Q: The target is an acyl carrier protein from Actinomycetota: MSDINLTDSTTVLATLTEVIEEIAGPRSVAITREAAFDADLGLDSLTMVEIIVVAEERFDIKIPDSAFAEMTTVGEAVDFITESVKAAKASA

The starting antibody Fv, numbered sequentially along each chain: VH: EVQLVESGGGLVQPGGSLRLSCAASGFTFSRYVMTWVRQAPGKGLEWIGYIITRSGSTYYASWAKSRSTISRDTSKNTVYLQMGSLRAEDMAVYYCARLASYRRNLKDAWGQGTTVTVSS VL: AIRMTQSPSSFSASTGDRVTITCQASESIRDRLSWYQQKPGKAPKLLIYYASRLASGVPSRFSGSGSGTDFTLTISSLQPEDFATYYCAQHSPIGRLELVFGGGTKVEIK

Predicted complex (target, then binder):
Amino acid sequence: MSDINLTDSTTVLATLTEVIEEIAGPRSVAITREAAFDADLGLDSLTMVEIIVVAEERFDIKIPDSAFAEMTTVGEAVDFITESVKAAKASA
Amino acid sequence: EVQLVESGGGLVQPGGSLRLSCAASGFTFSRYVMTWVRQAPGKGLEWIGYIITRSGSTYYASWAKSRSTISRDTSKNTVYLQMGSLRAEDMAVYYCARLASYRRNLKDAWGQGTTVTVSS
Amino acid sequence: AIRMTQSPSSFSASTGDRVTITCQASESIRDRLSWYQQKPGKAPKLLIYYASRLASGVPSRFSGSGSGTDFTLTISSLQPEDFATYYCAQHSPIGRLELVFGGGTKVEIK
């Protein structure tokens, strides 16, 4: 049984998908890198904030409000989280 | 059991200020957005603002922005509302809430409200 | 901010009546609408979210419909405990962080 590698973007996407579905429930469309939070996933700002807070816990990172405001797609969030996890491991 | 308990209401004079508290228990405080809503006598519900408890970031209704401050103390699981330059129209019951609008497995939590009376 | 207009502001009804309350948004809010019930001296209680989904523990006689600008709350057979004031509320889309309530609809016993 292999460890979960949170510096791998495929693993980050899977984990973020679990968080989205935990907070907001199943989505009517697939949660892919290209999916827009508002237009495709039907999320609002309040739900997004709660998803981000849980993601910060799950990945043990910080997501600044400025970065959150710029995230339109799942892929943008995955990329930010992946780089944040890599940076946190590099300084440990 | 989830509980929200507001306090700090009472009689204030026009031009004065209020400082309300909302003590939270029964859930992980840092995971949620908390909000303040008020209701004047015989009137409807009016949103004041919300706070992201983890970061402390706040968002306000446009009418409230210039004279309201929402804050929290994570060590006390408590949210605060300060409002200045009070007028007669600020007379209301003030509620705090943890809203669950998109969460089928989370129930709304509201406090009992605390009443602010503005003398006229 | 958007405006939420509820109608009627009040009306009288009898137990067993089918009740319909409407809410109109000044611009499209897609399905980002909730309905709340409030009894005198009590805090509001969530009934419907995402325009049409029942909150946990809400009886199936309550239903919501609509999207865009026009929304409806229906009580299929009014019960004694349903005499209350009902509010619609708009949820913020991504990029606009606000909560806007309608003016309320008071359902009174005839």

A: The structures and binding effects described here are computed predictions, not measurements.

Q: What does light-chain S92->R do in CDR-L3?

A: Predicted affinity decreases sharply. S92 only grazes target D44 and S45, and the variant has no reliable pose. Arginine may be too bulky here, despite the nearby acid.

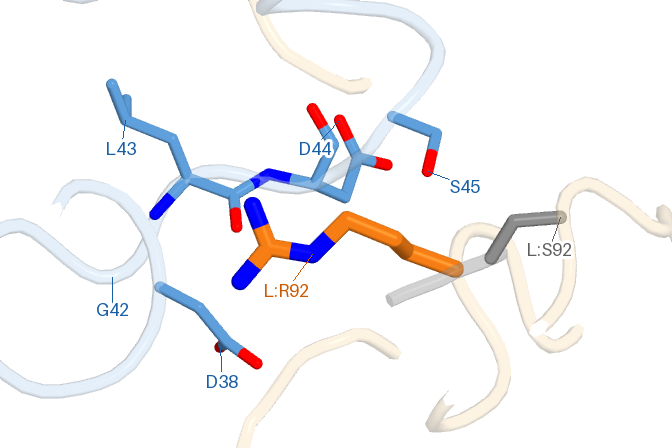
Light-chain S92->R overlaid on the earlier pose near target D44 and S45, with the old side chain gray, the new one orange and target residues blue. Here and below, any dashes link polar atoms that lie close in one sampled model; the description keeps to bonds found in a majority of the models.

Q: And light-chain E98->Y, in the same loop?

A: The predicted effect is strongly positive, and this becomes the template. Neither residue holds a steady target contact, but heavy-chain R103 gains a hydrogen bond to target I23's backbone, and light-chain Y50 packs against target G42. Removing a negative charge may help against this acidic target.

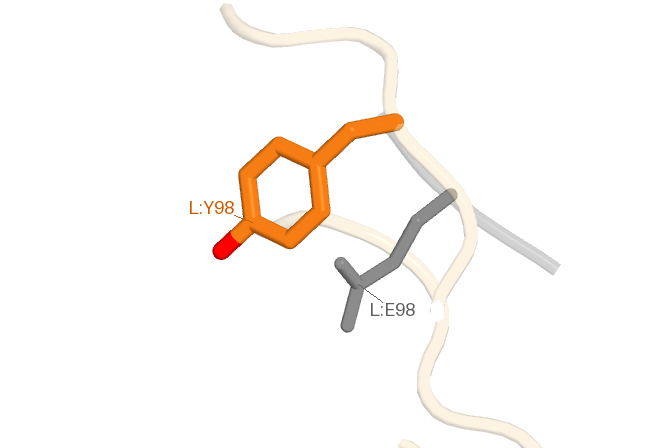
Light-chain E98->Y, with no target residue close enough to draw.

Q: What about heavy-chain S101->K in CDR-H3 with light-chain L97->Y in CDR-L3?

A: The pair ranks far worse. S101 hydrogen-bonds to target T47 and E50, and L97 rests against target S45 and L46. With both enlarged, no dependable pose emerges; either could be responsible.

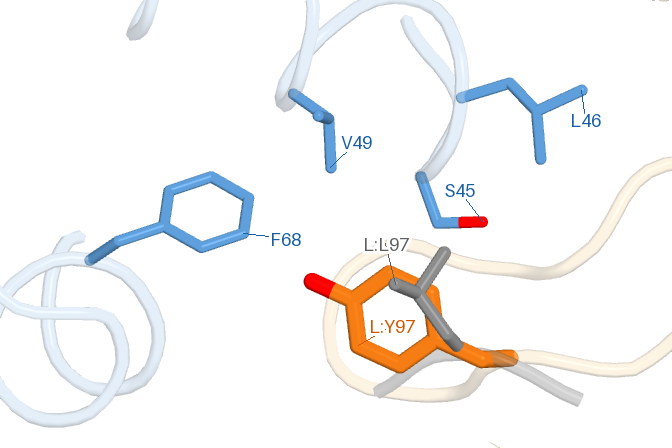
Light-chain L97->Y near target S45, L46, V49 and F68.

Q: How does heavy-chain Y59->H fare in CDR-H2?

A: It is predicted to bind much more weakly. Tyrosine hydrogen-bonds to target D65, whereas histidine makes no lasting contact, probably falling short in this pose.

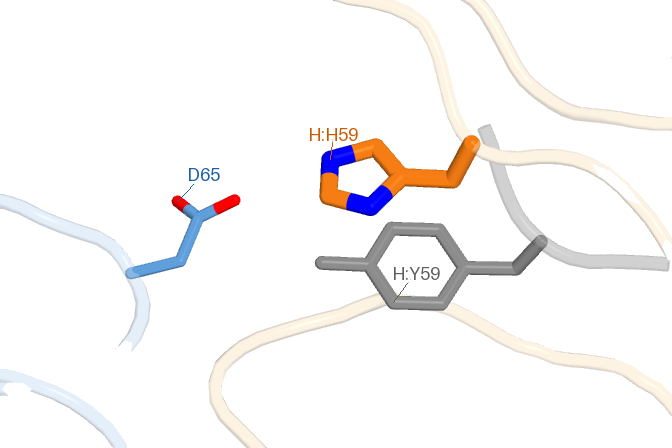
Heavy-chain Y59->H near target D65.

Q: And heavy-chain R103->W in CDR-H3 with light-chain R96->L in CDR-L3?

A: Expect a much weaker binder. R103 forms a salt bridge with target E50 and a hydrogen bond to I23's backbone; tryptophan merely leans on A24. Light-chain position 96 keeps its backbone bond to target S45. Losing the salt bridge plausibly hurts, though neither swap is isolated.

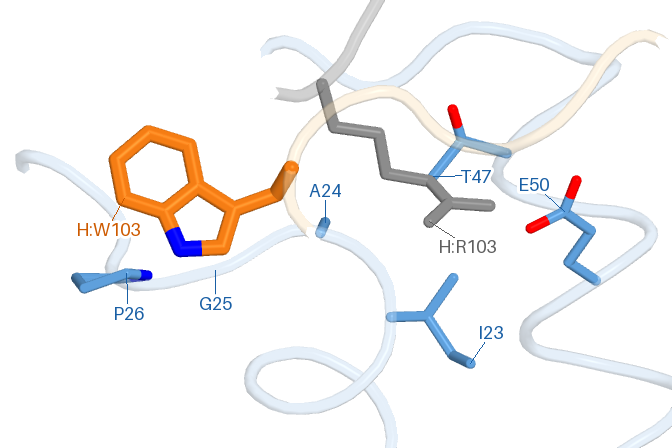
Heavy-chain R103->W near target I23, A24 and E50.

Q: What about heavy-chain L99->N in CDR-H3 with light-chain G95->V in CDR-L3?

A: The predicted effect is strongly negative. L99 brushes target L46, G95's backbone hydrogen-bonds to target S45, and the variant cannot be placed reliably. Valine may strain the loop, or asparagine may suit its hydrophobic neighbor poorly.

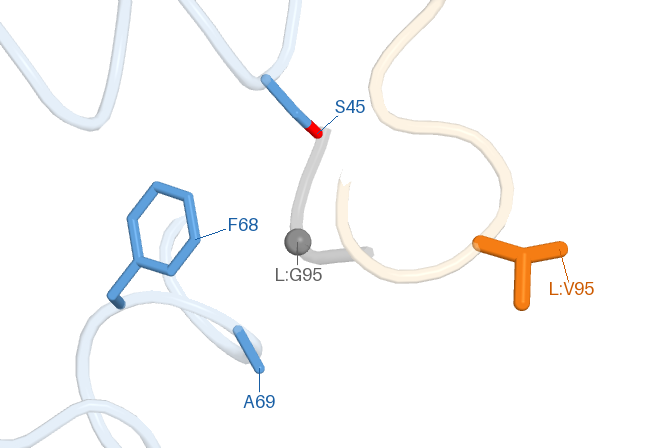
Light-chain G95->V overlaid on the earlier pose near target S45, F68 and A69.

Q: And heavy-chain I52->F in CDR-H2?

A: Predicted affinity decreases greatly. Isoleucine sits against target V49, while phenylalanine yields no trustworthy pose. Both are hydrophobic, so the ring's size or shape is the likely problem.

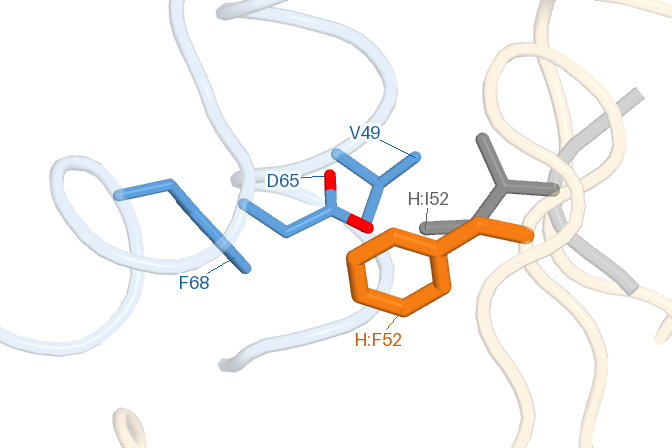
Heavy-chain I52->F near target V49, D65 and F68.

Q: What does heavy-chain Y32->D do in CDR-H1?

A: It ranks much worse. Tyrosine lies against target E50; aspartate loses that contact and is probably repelled. The pose shifts, and heavy-chain R103 loses its salt bridge to E50, with new packing elsewhere in CDR-H3 failing to compensate.

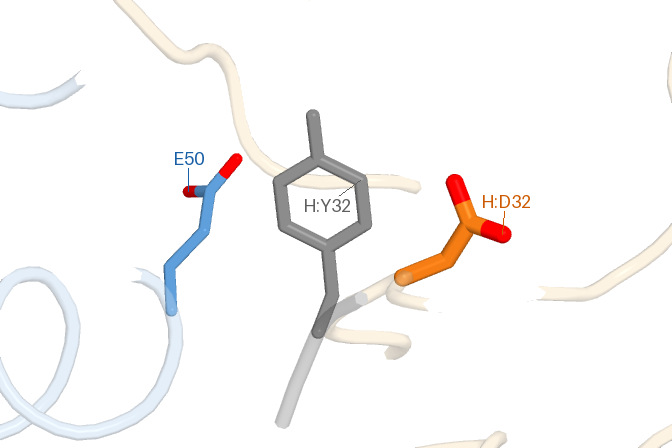
Heavy-chain Y32->D near target E50.

Q: And heavy-chain Y50->R in CDR-H2?

A: This is predicted to bind far more weakly. Tyrosine covers target L46, and arginine leaves the pose uncertain. A charged group probably suits that hydrophobic spot poorly.

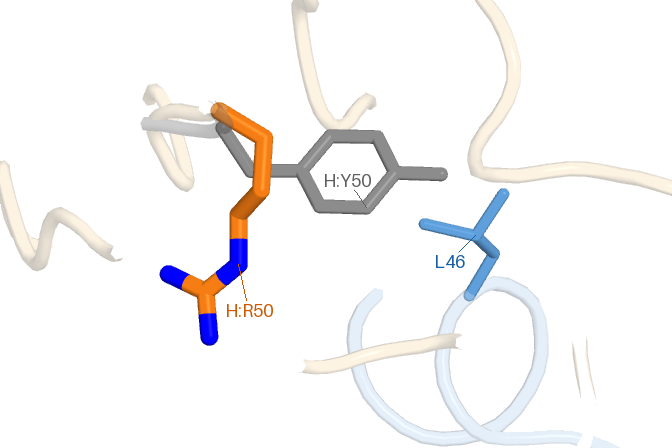
Heavy-chain Y50->R overlaid on the earlier pose near target L46.

Q: What about heavy-chain Y50->N with light-chain I94->V in CDR-L3?

A: The predicted effect is strongly negative, with no reliable pose. Y50's ring against target L46 is gone, and I94, which nestles against target D38, L43, D44 and M48, is shortened. Both swaps may remove useful packing, but their effects cannot be separated.

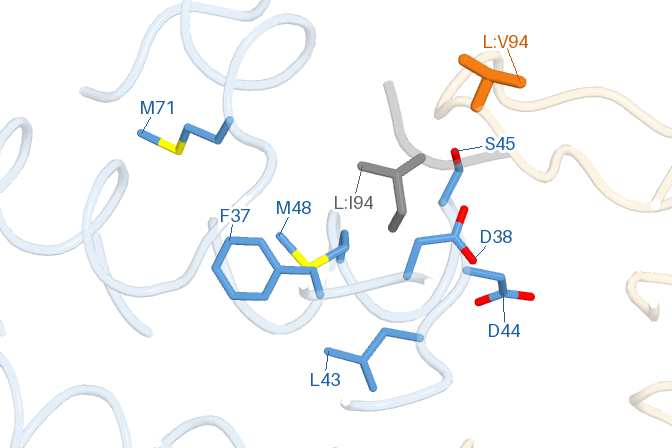
Light-chain I94->V overlaid on the earlier pose near target D38, L43, D44 and M48.

Q: And heavy-chain S30->D in CDR-H1 with light-chain L97->F?

A: A far weaker binder is expected, with no settled pose. S30 hardly reaches target V53, while L97 contacts target S45 and L46. Both variants with a ring at light-chain 97 rank poorly, suggesting crowding, but each carries another swap, here an added acid.

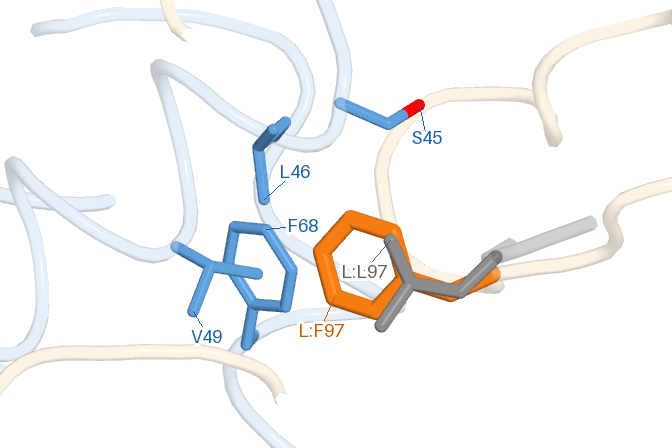
Light-chain L97->F near target S45, L46, V49 and F68.

Q: What does light-chain A55->E do in CDR-L2?

A: Predicted affinity is essentially unchanged, so the template stays. Neither residue engages the target, and the charge is probably too distant to matter.

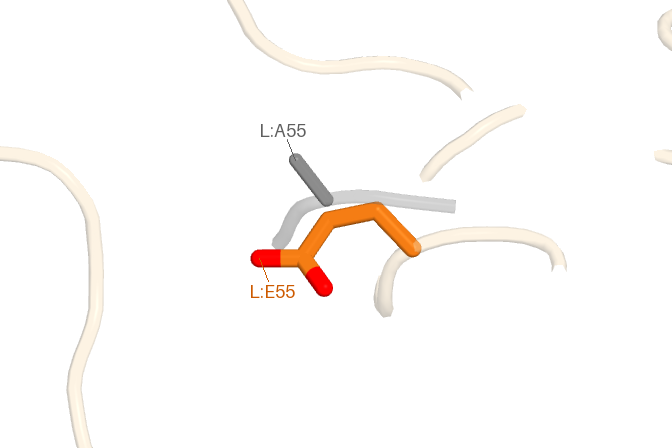
Light-chain A55->E, with no target residue close enough to draw.

Q: And heavy-chain N105->R in CDR-H3?

A: It ranks worse. Neither side chain contacts the target consistently, so the contacts offer no explanation. Adding positive charge does not automatically help.

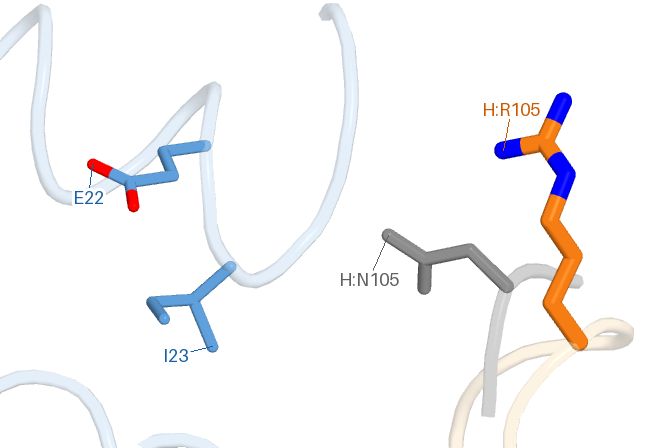
Heavy-chain N105->R near target E22 and I23.

Q: What about heavy-chain R54->N in CDR-H2 with light-chain P93->T in CDR-L3?

A: Predicted affinity decreases steeply. R54 packs against target V53 and forms a salt bridge with E57, while asparagine only skims V53 and E56. P93's backbone bond to target S45 fades to a light touch with threonine. Either loss could matter.

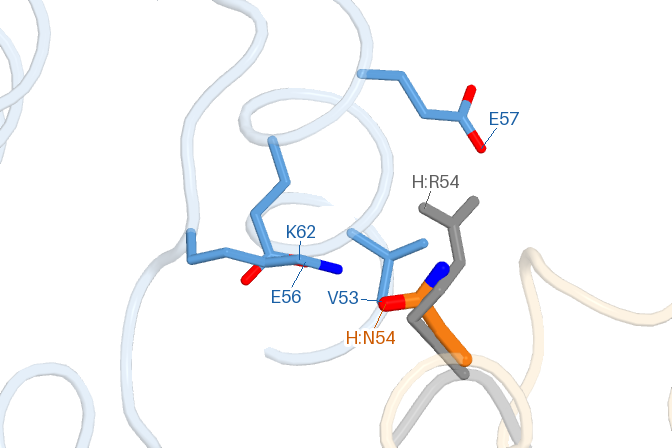
Heavy-chain R54->N near target V53, E56, E57 and K62.

Q: And light-chain R32->Y in CDR-L1 with light-chain P93->Y?

A: The pair is predicted to bind more tightly and becomes the template. Y32 trades arginine's salt bridge with target D38 for packing against L43 and D44, and hydrogen-bonds to G42's backbone instead of L43's. Y93 gives up proline's backbone bond to target S45, but lies against F37, D44, S45, M48 and F68 and hydrogen-bonds to M71's backbone.

The pose shifts: heavy-chain I52 gains contact with target I52 and V53, while heavy-chain Y32 leaves target E50. Broader hydrophobic packing probably outweighs the losses, though neither tyrosine can take sole credit.

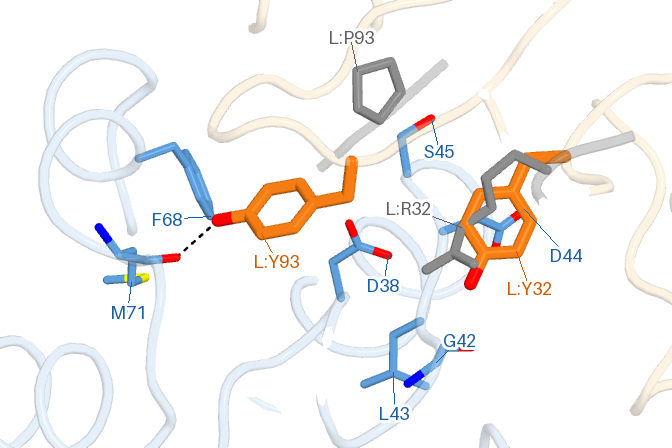
Light-chain P93->Y and R32->Y near target D38, G42, L43, D44, S45, F68 and M71.

Q: What does heavy-chain Y59->H do on this template?

A: Predicted affinity increases, and the swap is kept. Y59 now presses against target I52, D65 and F68 and hydrogen-bonds to I63's backbone. Histidine instead touches and hydrogen-bonds to D65, while heavy-chain S57 takes over the I63 bond and heavy-chain K65 loses its salt bridge to D65. The shifted pose apparently brings D65 within the shorter side chain's reach, which would explain the reversal from earlier.

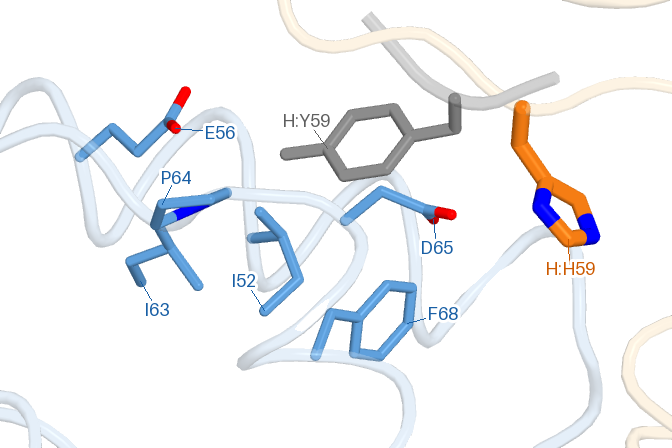
Heavy-chain Y59->H near target I52, I63, D65 and F68.

Q: And light-chain Y98->K?

A: The predicted effect is strongly negative. Y98 now packs against target S45, L46 and V49, with a backbone bond to S45, and lysine gives no credible pose. Tyrosine outranks both glutamate and lysine, suggesting a preference for an uncharged ring.

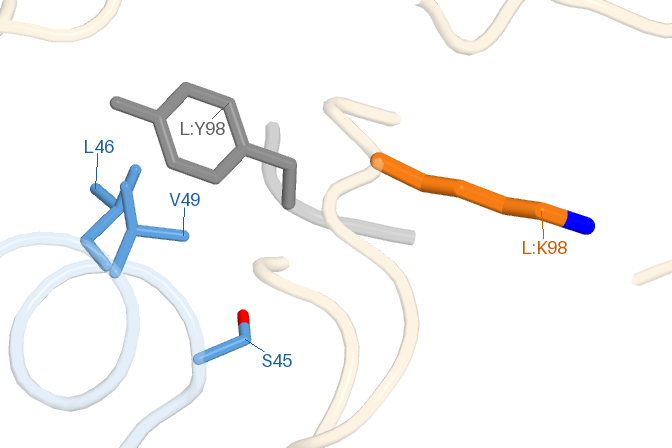
Light-chain Y98->K near target S45, L46 and V49.

Q: Which design is best overall?

A: It combines light-chain E98->Y, R32->Y and P93->Y with heavy-chain Y59->H, and ranks far better than the start, with a confidently predicted interface: VH: EVQLVESGGGLVQPGGSLRLSCAASGFTFSRYVMTWVRQAPGKGLEWIGYIITRSGSTHYASWAKSRSTISRDTSKNTVYLQMGSLRAEDMAVYYCARLASYRRNLKDAWGQGTTVTVSS VL: AIRMTQSPSSFSASTGDRVTITCQASESIRDYLSWYQQKPGKAPKLLIYYASRLASGVPSRFSGSGSGTDFTLTISSLQPEDFATYYCAQHSYIGRLYLVFGGGTKVEIK

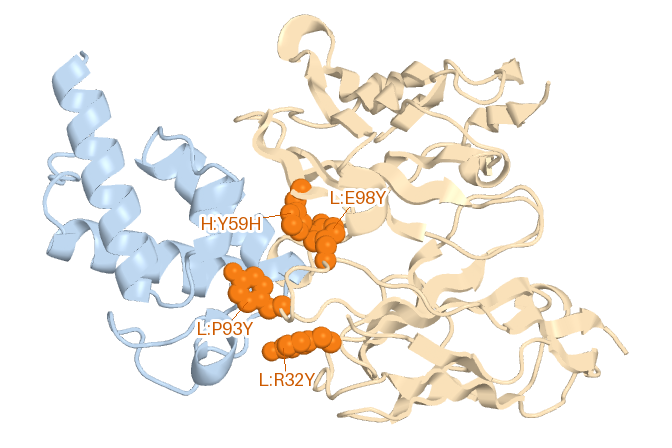
The final complex, with the target pale blue, the binder pale orange and side chains that differ from the start as orange spheres.

Q: What does this target want from a binder?

A: The predictions favor hydrophobic packing at the center. Light-chain Y93 covers target M48 and F68, light-chain Y98 covers L46 and V49, and light-chain Y32 covers L43 and D44. Heavy-chain Y50 and I52 also meet target V49, while light-chain backbone groups at 91, 92 and 98 hydrogen-bond to target S45.

Around that center, they favor well-placed partners for the target's acids: light-chain R30 for D38, heavy-chain R31 for E57, heavy-chain R54 for D60, heavy-chain S101 for E50, and heavy-chain H59 and light-chain R96 for D65. The choice of histidine or tyrosine at heavy-chain 59 depends on the pose.

They disfavor charged replacements for heavy-chain Y32, heavy-chain Y50 and light-chain Y98, arginine at light-chain 92 or heavy-chain 105, and phenylalanine at heavy-chain 52. Rings at light-chain 97 also look risky, though that evidence comes only from paired swaps.